# Substitutions in a nanobody against an archaeal tRNA methyltransferase

The target was tRNA (pseudouridine(54)-N(1))-methyltransferase from Candidatus Aenigmatarchaeota archaeon.

Target sequence: MRRFVVFSAKGRTRGDFKDLMKAGRLDIIAHSVIASLFLSHGIRKNVELHVILNGPPDPPKHIIFCYDEKIPISKKDVGELLRATLWKYKKGKLVRAFPGVFIEKKSFEEVLEELSSYPIYLLDRKGKNFEEVKIGENPVFVLGDHEGLPKKQYKFAKKICRERVSVGPFDYFTSQCIVVVNNFLDRKNIW

Starting nanobody (VHH), numbered sequentially: QVQLVESGGGSVQAGGSLRLSCAASGNTSSVKQYGWFRQAPGKEREGVAALFAKFDVTYYADSVKGRFTVSLDNAKNTVYLQMNSLKPEDTALYYCAAALDFSGKPPGDPEDYDYWGQGTQVTVSA

Modelled complex:
Amino acid sequence: MRRFVVFSAKGRTRGDFKDLMKAGRLDIIAHSVIASLFLSHGIRKNVELHVILNGPPDPPKHIIFCYDEKIPISKKDVGELLRATLWKYKKGKLVRAFPGVFIEKKSFEEVLEELSSYPIYLLDRKGKNFEEVKIGENPVFVLGDHEGLPKKQYKFAKKICRERVSVGPFDYFTSQCIVVVNNFLDRKNIW
Amino acid sequence: QVQLVESGGGSVQAGGSLRLSCAASGNTSSVKQYGWFRQAPGKEREGVAALFAKFDVTYYADSVKGRFTVSLDNAKNTVYLQMNSLKPEDTALYYCAAALDFSGKPPGDPEDYDYWGQGTQVTVSA
């Protein structure tokens, strides 16, 4: 099982928006869903995407996207699915909003603590070359959005991670980082 | 290019039930959101319920929550409003509306909707 954890410092936590770009850049989250789960003719069965939205009005929101045979997702519907998922939130519950889509109120730190039995890798341009790191089983990859991880979240992730890893010499988009990680693991048969 | 035709209005005693239908035709695949609105004499048109066309998400005004249910039959392209425990205050002309884009806050404002039916009268007597 591959897990991606994406933190969105300003991502809106209610589905009362029209435009993803104006909702704290939820377009980046939509691209992350596509990059993590989609192939040209299917959806990856061995990937969980964990999104933490920390923007107004009711942070935090933890959304999980994973494979389900009946998952109601296509590449052009991801934004609508994200909006609909936010409307399905119920206080004090882990809600199965749709097949393969879950929502709850949980912080970035709480999510990483729950995943701490798995090897956690923090994506960082200054980290060790990802291709030179021996990736453990059931790896967790931690990313920020276009602004990166805020200082508090970065410090927490750095403390709990097994290794800081780099996917290349530039500051890539979140979705580009996910594609590179997925492609490398595919070529190495790491599932 | 979406046409909406409401039906099922009528007169009922307080505590009774009615089911409104909204038959949608034309380019219905472009619709993102359906809404039900109502307008009592001398009052502004107000949102009653909304439904996302693709996903199973519904929204209700506080005044009708728990009494009204909105649904969509995709095979018939028909939106329903089941109205239970009706009150005299529910007396109004009821409109079905369709939006080609999301309204922000469902049900939203009337200006958020692109297509409208002609309305069906609901009258609730004491």

Every structure and effect described here came from computational prediction rather than measurement.

## Step 1: Gly104Ser

Gly104, in the binder's CDR3, only grazed target residues Gly15 to Lys18, Arg83 and Trp87. Serine was disfavored by the calculation, so the starting design remained the incumbent. The variant could not be placed reliably on the target, leaving no contacts to explain the loss.

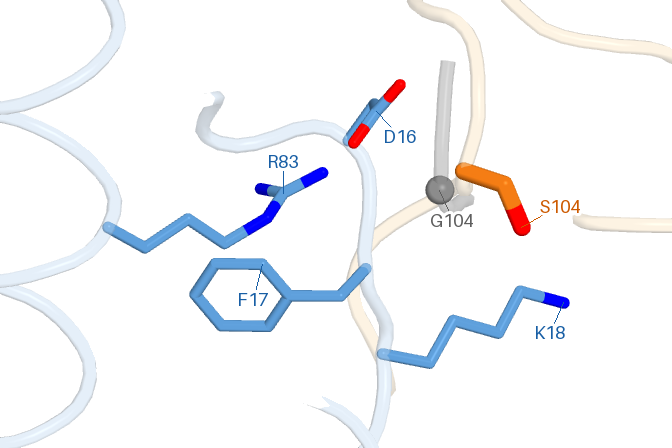
Gly104Ser, with the old side chain in gray, the new one in orange, and target Asp16, Phe17, Lys18 and Arg83 in blue. Dashes in these pictures mark polar contacts in a single prediction; some don't hold up in repeat predictions, and the text doesn't count them.

## Step 2: Phe55Leu

In CDR2, Phe55 nestled among the target's Pro72, Glu80, Leu81, Ala84 and Phe98. Leucine was predicted to diminish binding and was dropped. No trustworthy pose emerged, but this largely nonpolar patch may need the breadth of an aromatic ring.

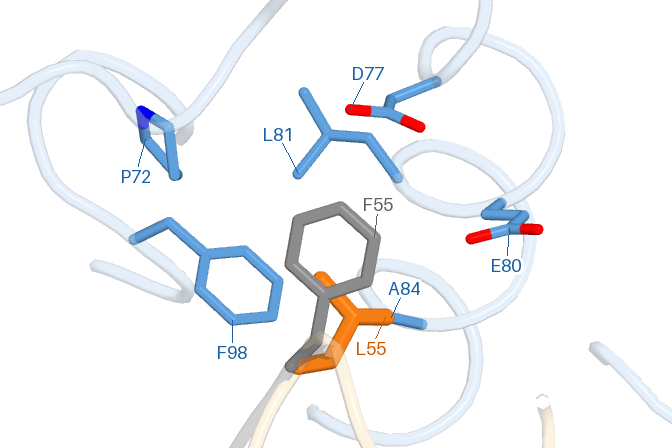
Phe55Leu laid onto the earlier pose, with target Pro72, Asp77, Glu80, Leu81, Ala84 and Phe98.

## Step 3: Tyr59Phe

Tyr59 of CDR2 rested against target Trp87. Phenylalanine was strongly favored by the calculation, and this design became the incumbent. The ring still met Trp87, so the contacts alone did not explain the gain. Possibly the hydroxyl had been partly buried without a hydrogen-bond partner.

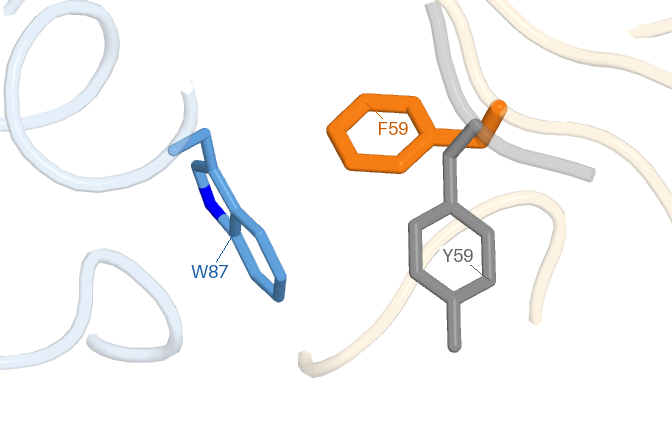
Tyr59Phe beside target Trp87.

## Step 4: Lys54Arg

Lys54 in CDR2 lay against target Asp77 and formed a salt bridge with it. Arginine left predicted binding about the same, so lysine stayed. Both interactions survived, suggesting that either long side chain could do the job.

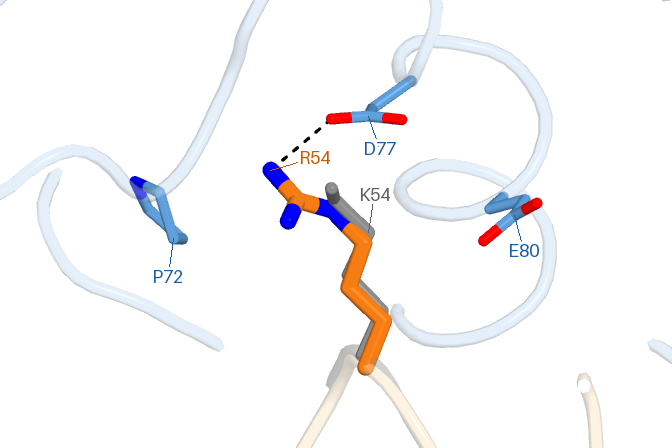
Lys54Arg with target Pro72, Asp77 and Glu80.

## Step 5: Asp56Glu

The backbone of CDR2 residue Asp56 made a hydrogen bond to target Lys88. The calculation was essentially indifferent to glutamate, and the incumbent stood. The bond persisted, probably because a main-chain interaction depends little on side-chain length.

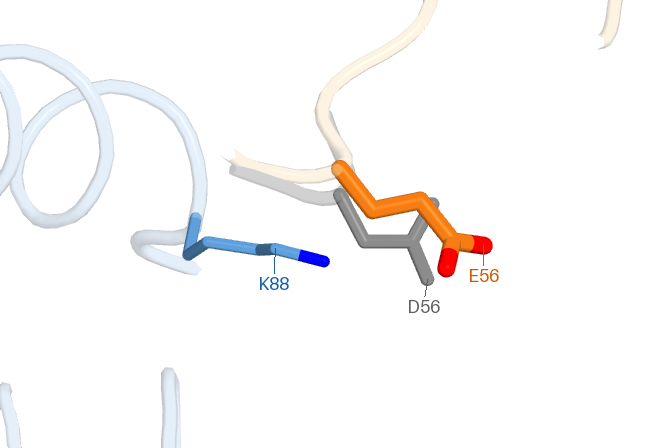
Asp56Glu near target Lys88.

## Step 6: Phe52Asp

Phe52, also in CDR2, covered Arg83, Ala84 and Trp87 on a target helix. Aspartate was predicted to diminish binding and was not kept. It merely brushed Arg83, and binder Lys32 lost its packing against target Glu80. A short carboxylate apparently could not replace the ring's surface, even with an arginine nearby.

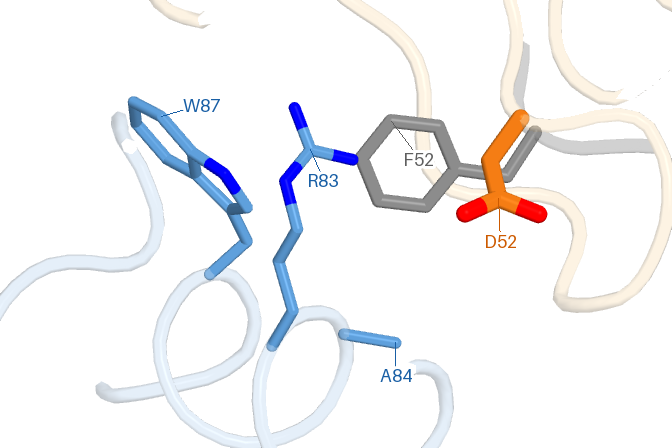
Phe52Asp with target Arg83, Ala84 and Trp87.

## Step 7: Phe55Tyr

This substitution added a hydroxyl to the CDR2 ring that touched target Pro72, Glu80, Leu81, Ala84 and Phe98. Predicted binding hardly moved, and phenylalanine was retained. Tyrosine preserved those contacts and added a hydrogen bond to the Pro72 backbone. That bond may only have repaid the cost of stripping water from the hydroxyl.

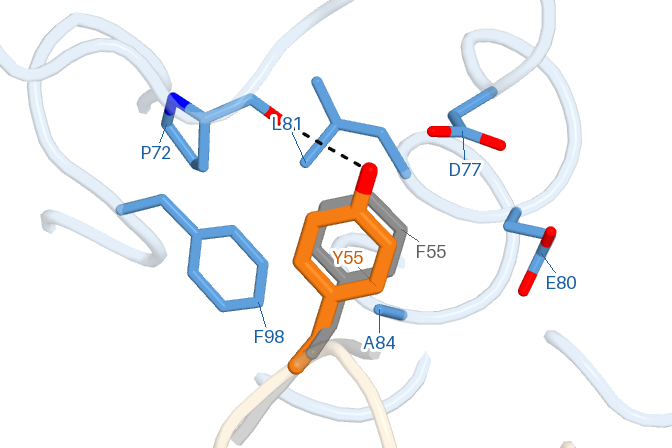
Phe55Tyr among target Pro72, Asp77, Glu80, Leu81, Ala84 and Phe98.

## Step 8: Val57Thr

In the incumbent, Val57 of CDR2 pressed against target Ala84 and Trp87. The calculation disfavored threonine, so valine stayed. Threonine only skimmed target Ala84, Trp87, Lys88 and Phe98, although binder Phe55 gained contact with target Asp77. Since valine and threonine are similar in shape, the likely problem was a polar group in a nonpolar contact.

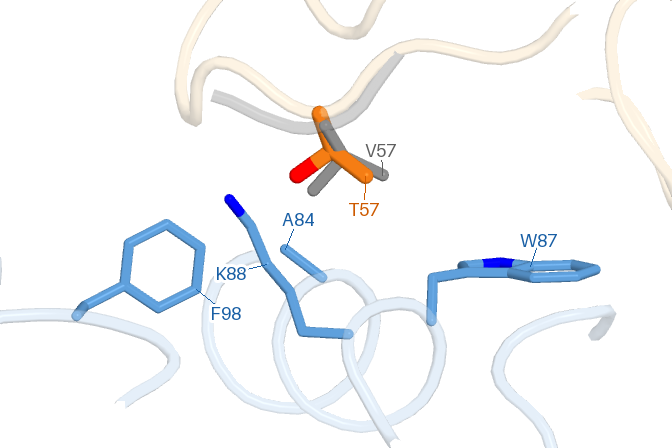
Val57Thr with target Ala84, Trp87, Lys88 and Phe98.

## Step 9: Gly104Ile

Gly104 in CDR3 now made only glancing contact with target Asp16 and Trp87. Isoleucine was predicted to boost binding and joined Phe59 in the incumbent. It settled against Asp16 and Lys18 in a target loop. Charged residues also offer carbon atoms for packing, and isoleucine plausibly had the reach and nonpolar surface that glycine and serine lacked.

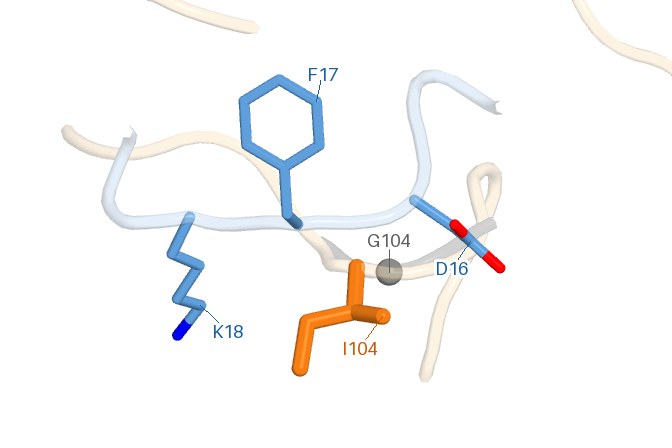
Gly104Ile beside target Asp16, Phe17 and Lys18.

## Step 10: Phe55Lys

The CDR2 ring of Phe55 contacted target Pro72, Leu81, Ala84 and Phe98, along with the acidic Asp77 and Glu80. Lysine was heavily disfavored by the calculation and was discarded. With no dependable pose, the cause was uncertain. Taken with leucine and tyrosine, however, the result suggested that aromatic packing mattered more here than complementary charge.

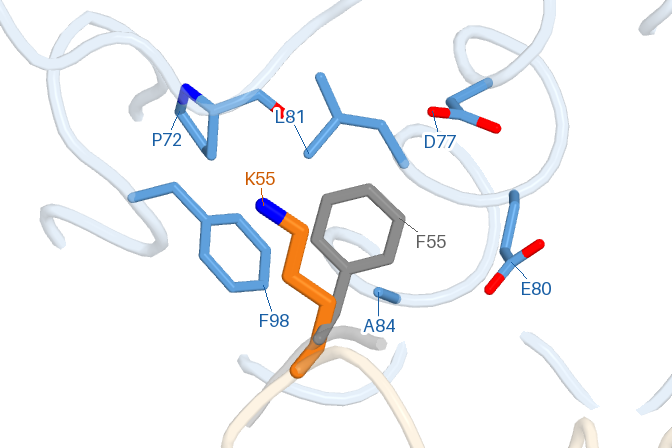
Phe55Lys laid onto the earlier pose, with target Pro72, Asp77, Glu80, Leu81, Ala84 and Phe98.

## Step 11: Pro106Tyr

Pro106 of CDR3 leaned on target Trp87. The calculation favored tyrosine, which was carried forward with Phe59 and Ile104. Its partner was still Trp87. A broader aromatic surface may have suited the indole better, though removing proline could also have relaxed the loop.

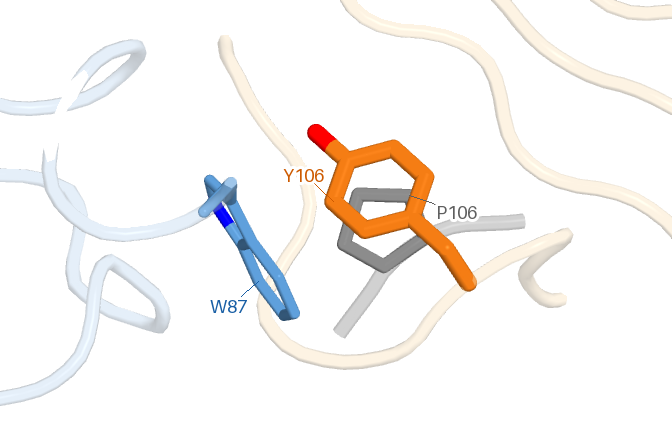
Pro106Tyr next to target Trp87.

## Step 12: Phe102Glu

Phe102 in CDR3 lay across target Glu80 and Arg83. Glutamate was predicted to diminish binding sharply, and the incumbent was unchanged. The new side chain still touched Arg83 but brought its negative charge close to Glu80. Repulsion and loss of the ring probably both contributed.

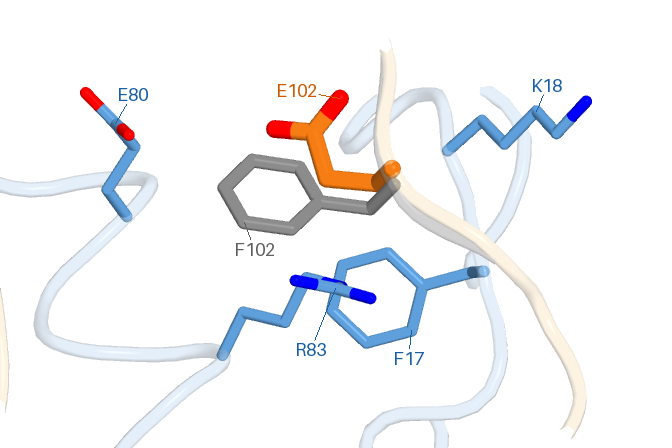
Phe102Glu with target Phe17, Lys18, Glu80 and Arg83.

## Step 13: Lys54Met

Besides its packing and salt bridge with target Asp77, Lys54 of CDR2 now sat near the like-charged target Lys76. Methionine was roughly neutral in the calculation and was not adopted. It kept the packing on Asp77 without either charge interaction. The salt bridge may have been worth little, or its loss may have been offset by relief from repulsion.

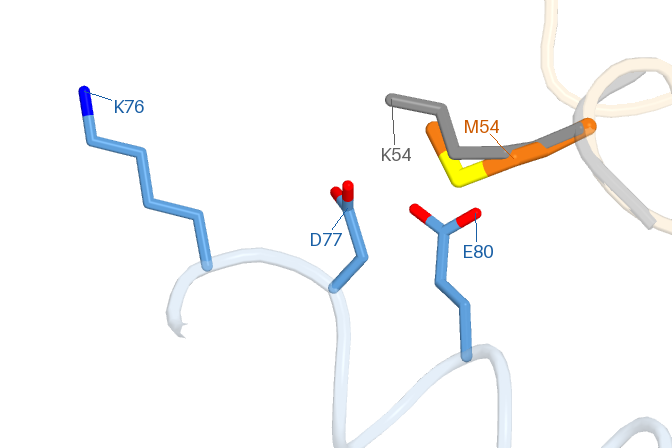
Lys54Met with target Lys76, Asp77 and Glu80.

## Step 14: Lys54Gly

This substitution removed the whole CDR2 side chain that paired with target Asp77 near Lys76. The calculation strongly disfavored it, and lysine remained. Glycine made no consistent contact with the target, and the binder's pose shifted. Because arginine and methionine were tolerated, lost packing or extra backbone flexibility seemed a likelier cause than lost charge.

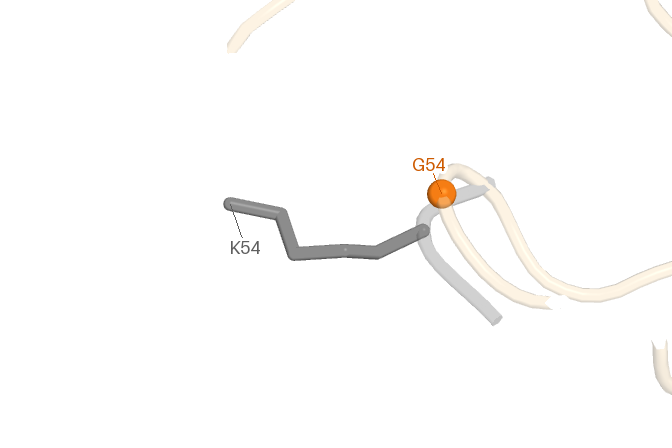
Lys54Gly, with the old binder laid onto the new pose and no target residue near enough to draw.

## Step 15: Ile104Ala

Ile104 of CDR3 sat against target Asp16 and Lys18. Trimming it to alanine was predicted to diminish binding, so isoleucine was kept. Alanine scarcely reached target Asp16, Phe17 and Lys18. Binder Asp112 gained a salt bridge with Lys18, but this apparently did not make up for the missing bulk.

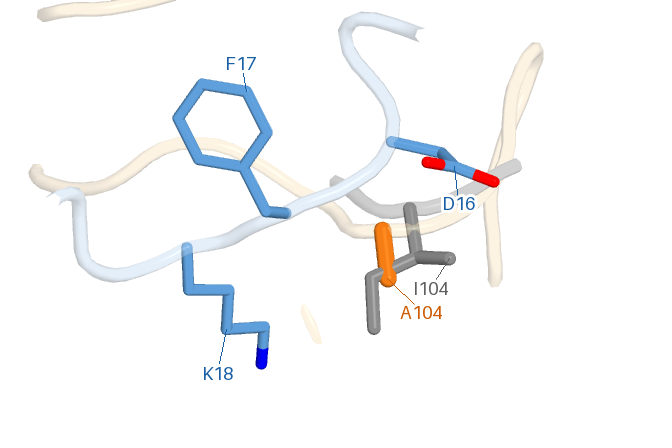
Ile104Ala beside target Asp16, Phe17 and Lys18.

## The final design and what this target wanted

The best design combined Tyr59Phe, Gly104Ile and Pro106Tyr. It was strongly favored over the start by the calculation, and its interface was predicted with confidence.

Final sequence: QVQLVESGGGSVQAGGSLRLSCAASGNTSSVKQYGWFRQAPGKEREGVAALFAKFDVTFYADSVKGRFTVSLDNAKNTVYLQMNSLKPEDTALYYCAAALDFSIKYPGDPEDYDYWGQGTQVTVSA

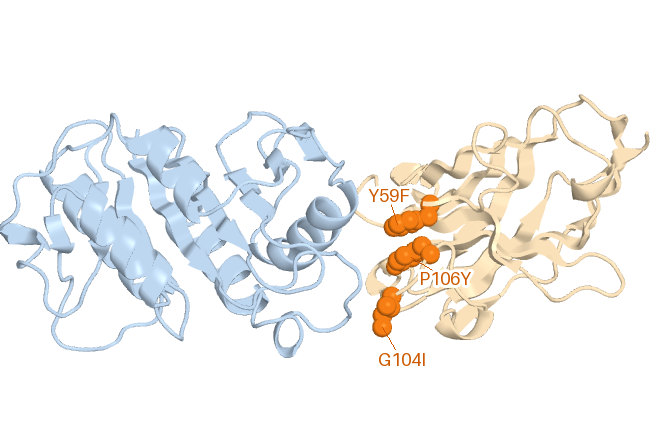
The final complex, with the target in pale blue, the binder in pale orange, and side chains that differ from the start as orange spheres.

The predictions favored aromatic and nonpolar packing along the target's helical surface from Asp77 to Lys88. On the binder, that meant phenylalanine at 52 and 102, and an aromatic ring at 55, where tyrosine served about equally well. Around target Trp87, they preferred valine at 57, phenylalanine at 59 and tyrosine at 106.

Binder position 54 called for a long side chain reaching target Asp77, with charge optional. Position 104 did best with bulky isoleucine against the target's Asp16 and Lys18. The final model also retained a salt bridge from binder Lys32 to target Glu80, never tested directly, and a backbone hydrogen bond from binder Asp56 to target Lys88.

The calculation disfavored charged replacements for the rings at 52, 55 and 102, as well as leucine at 55, threonine at 57, glycine at 54 and small residues at 104. Overall, close packing was a better guide to predicted binding than an added hydrogen bond or salt bridge.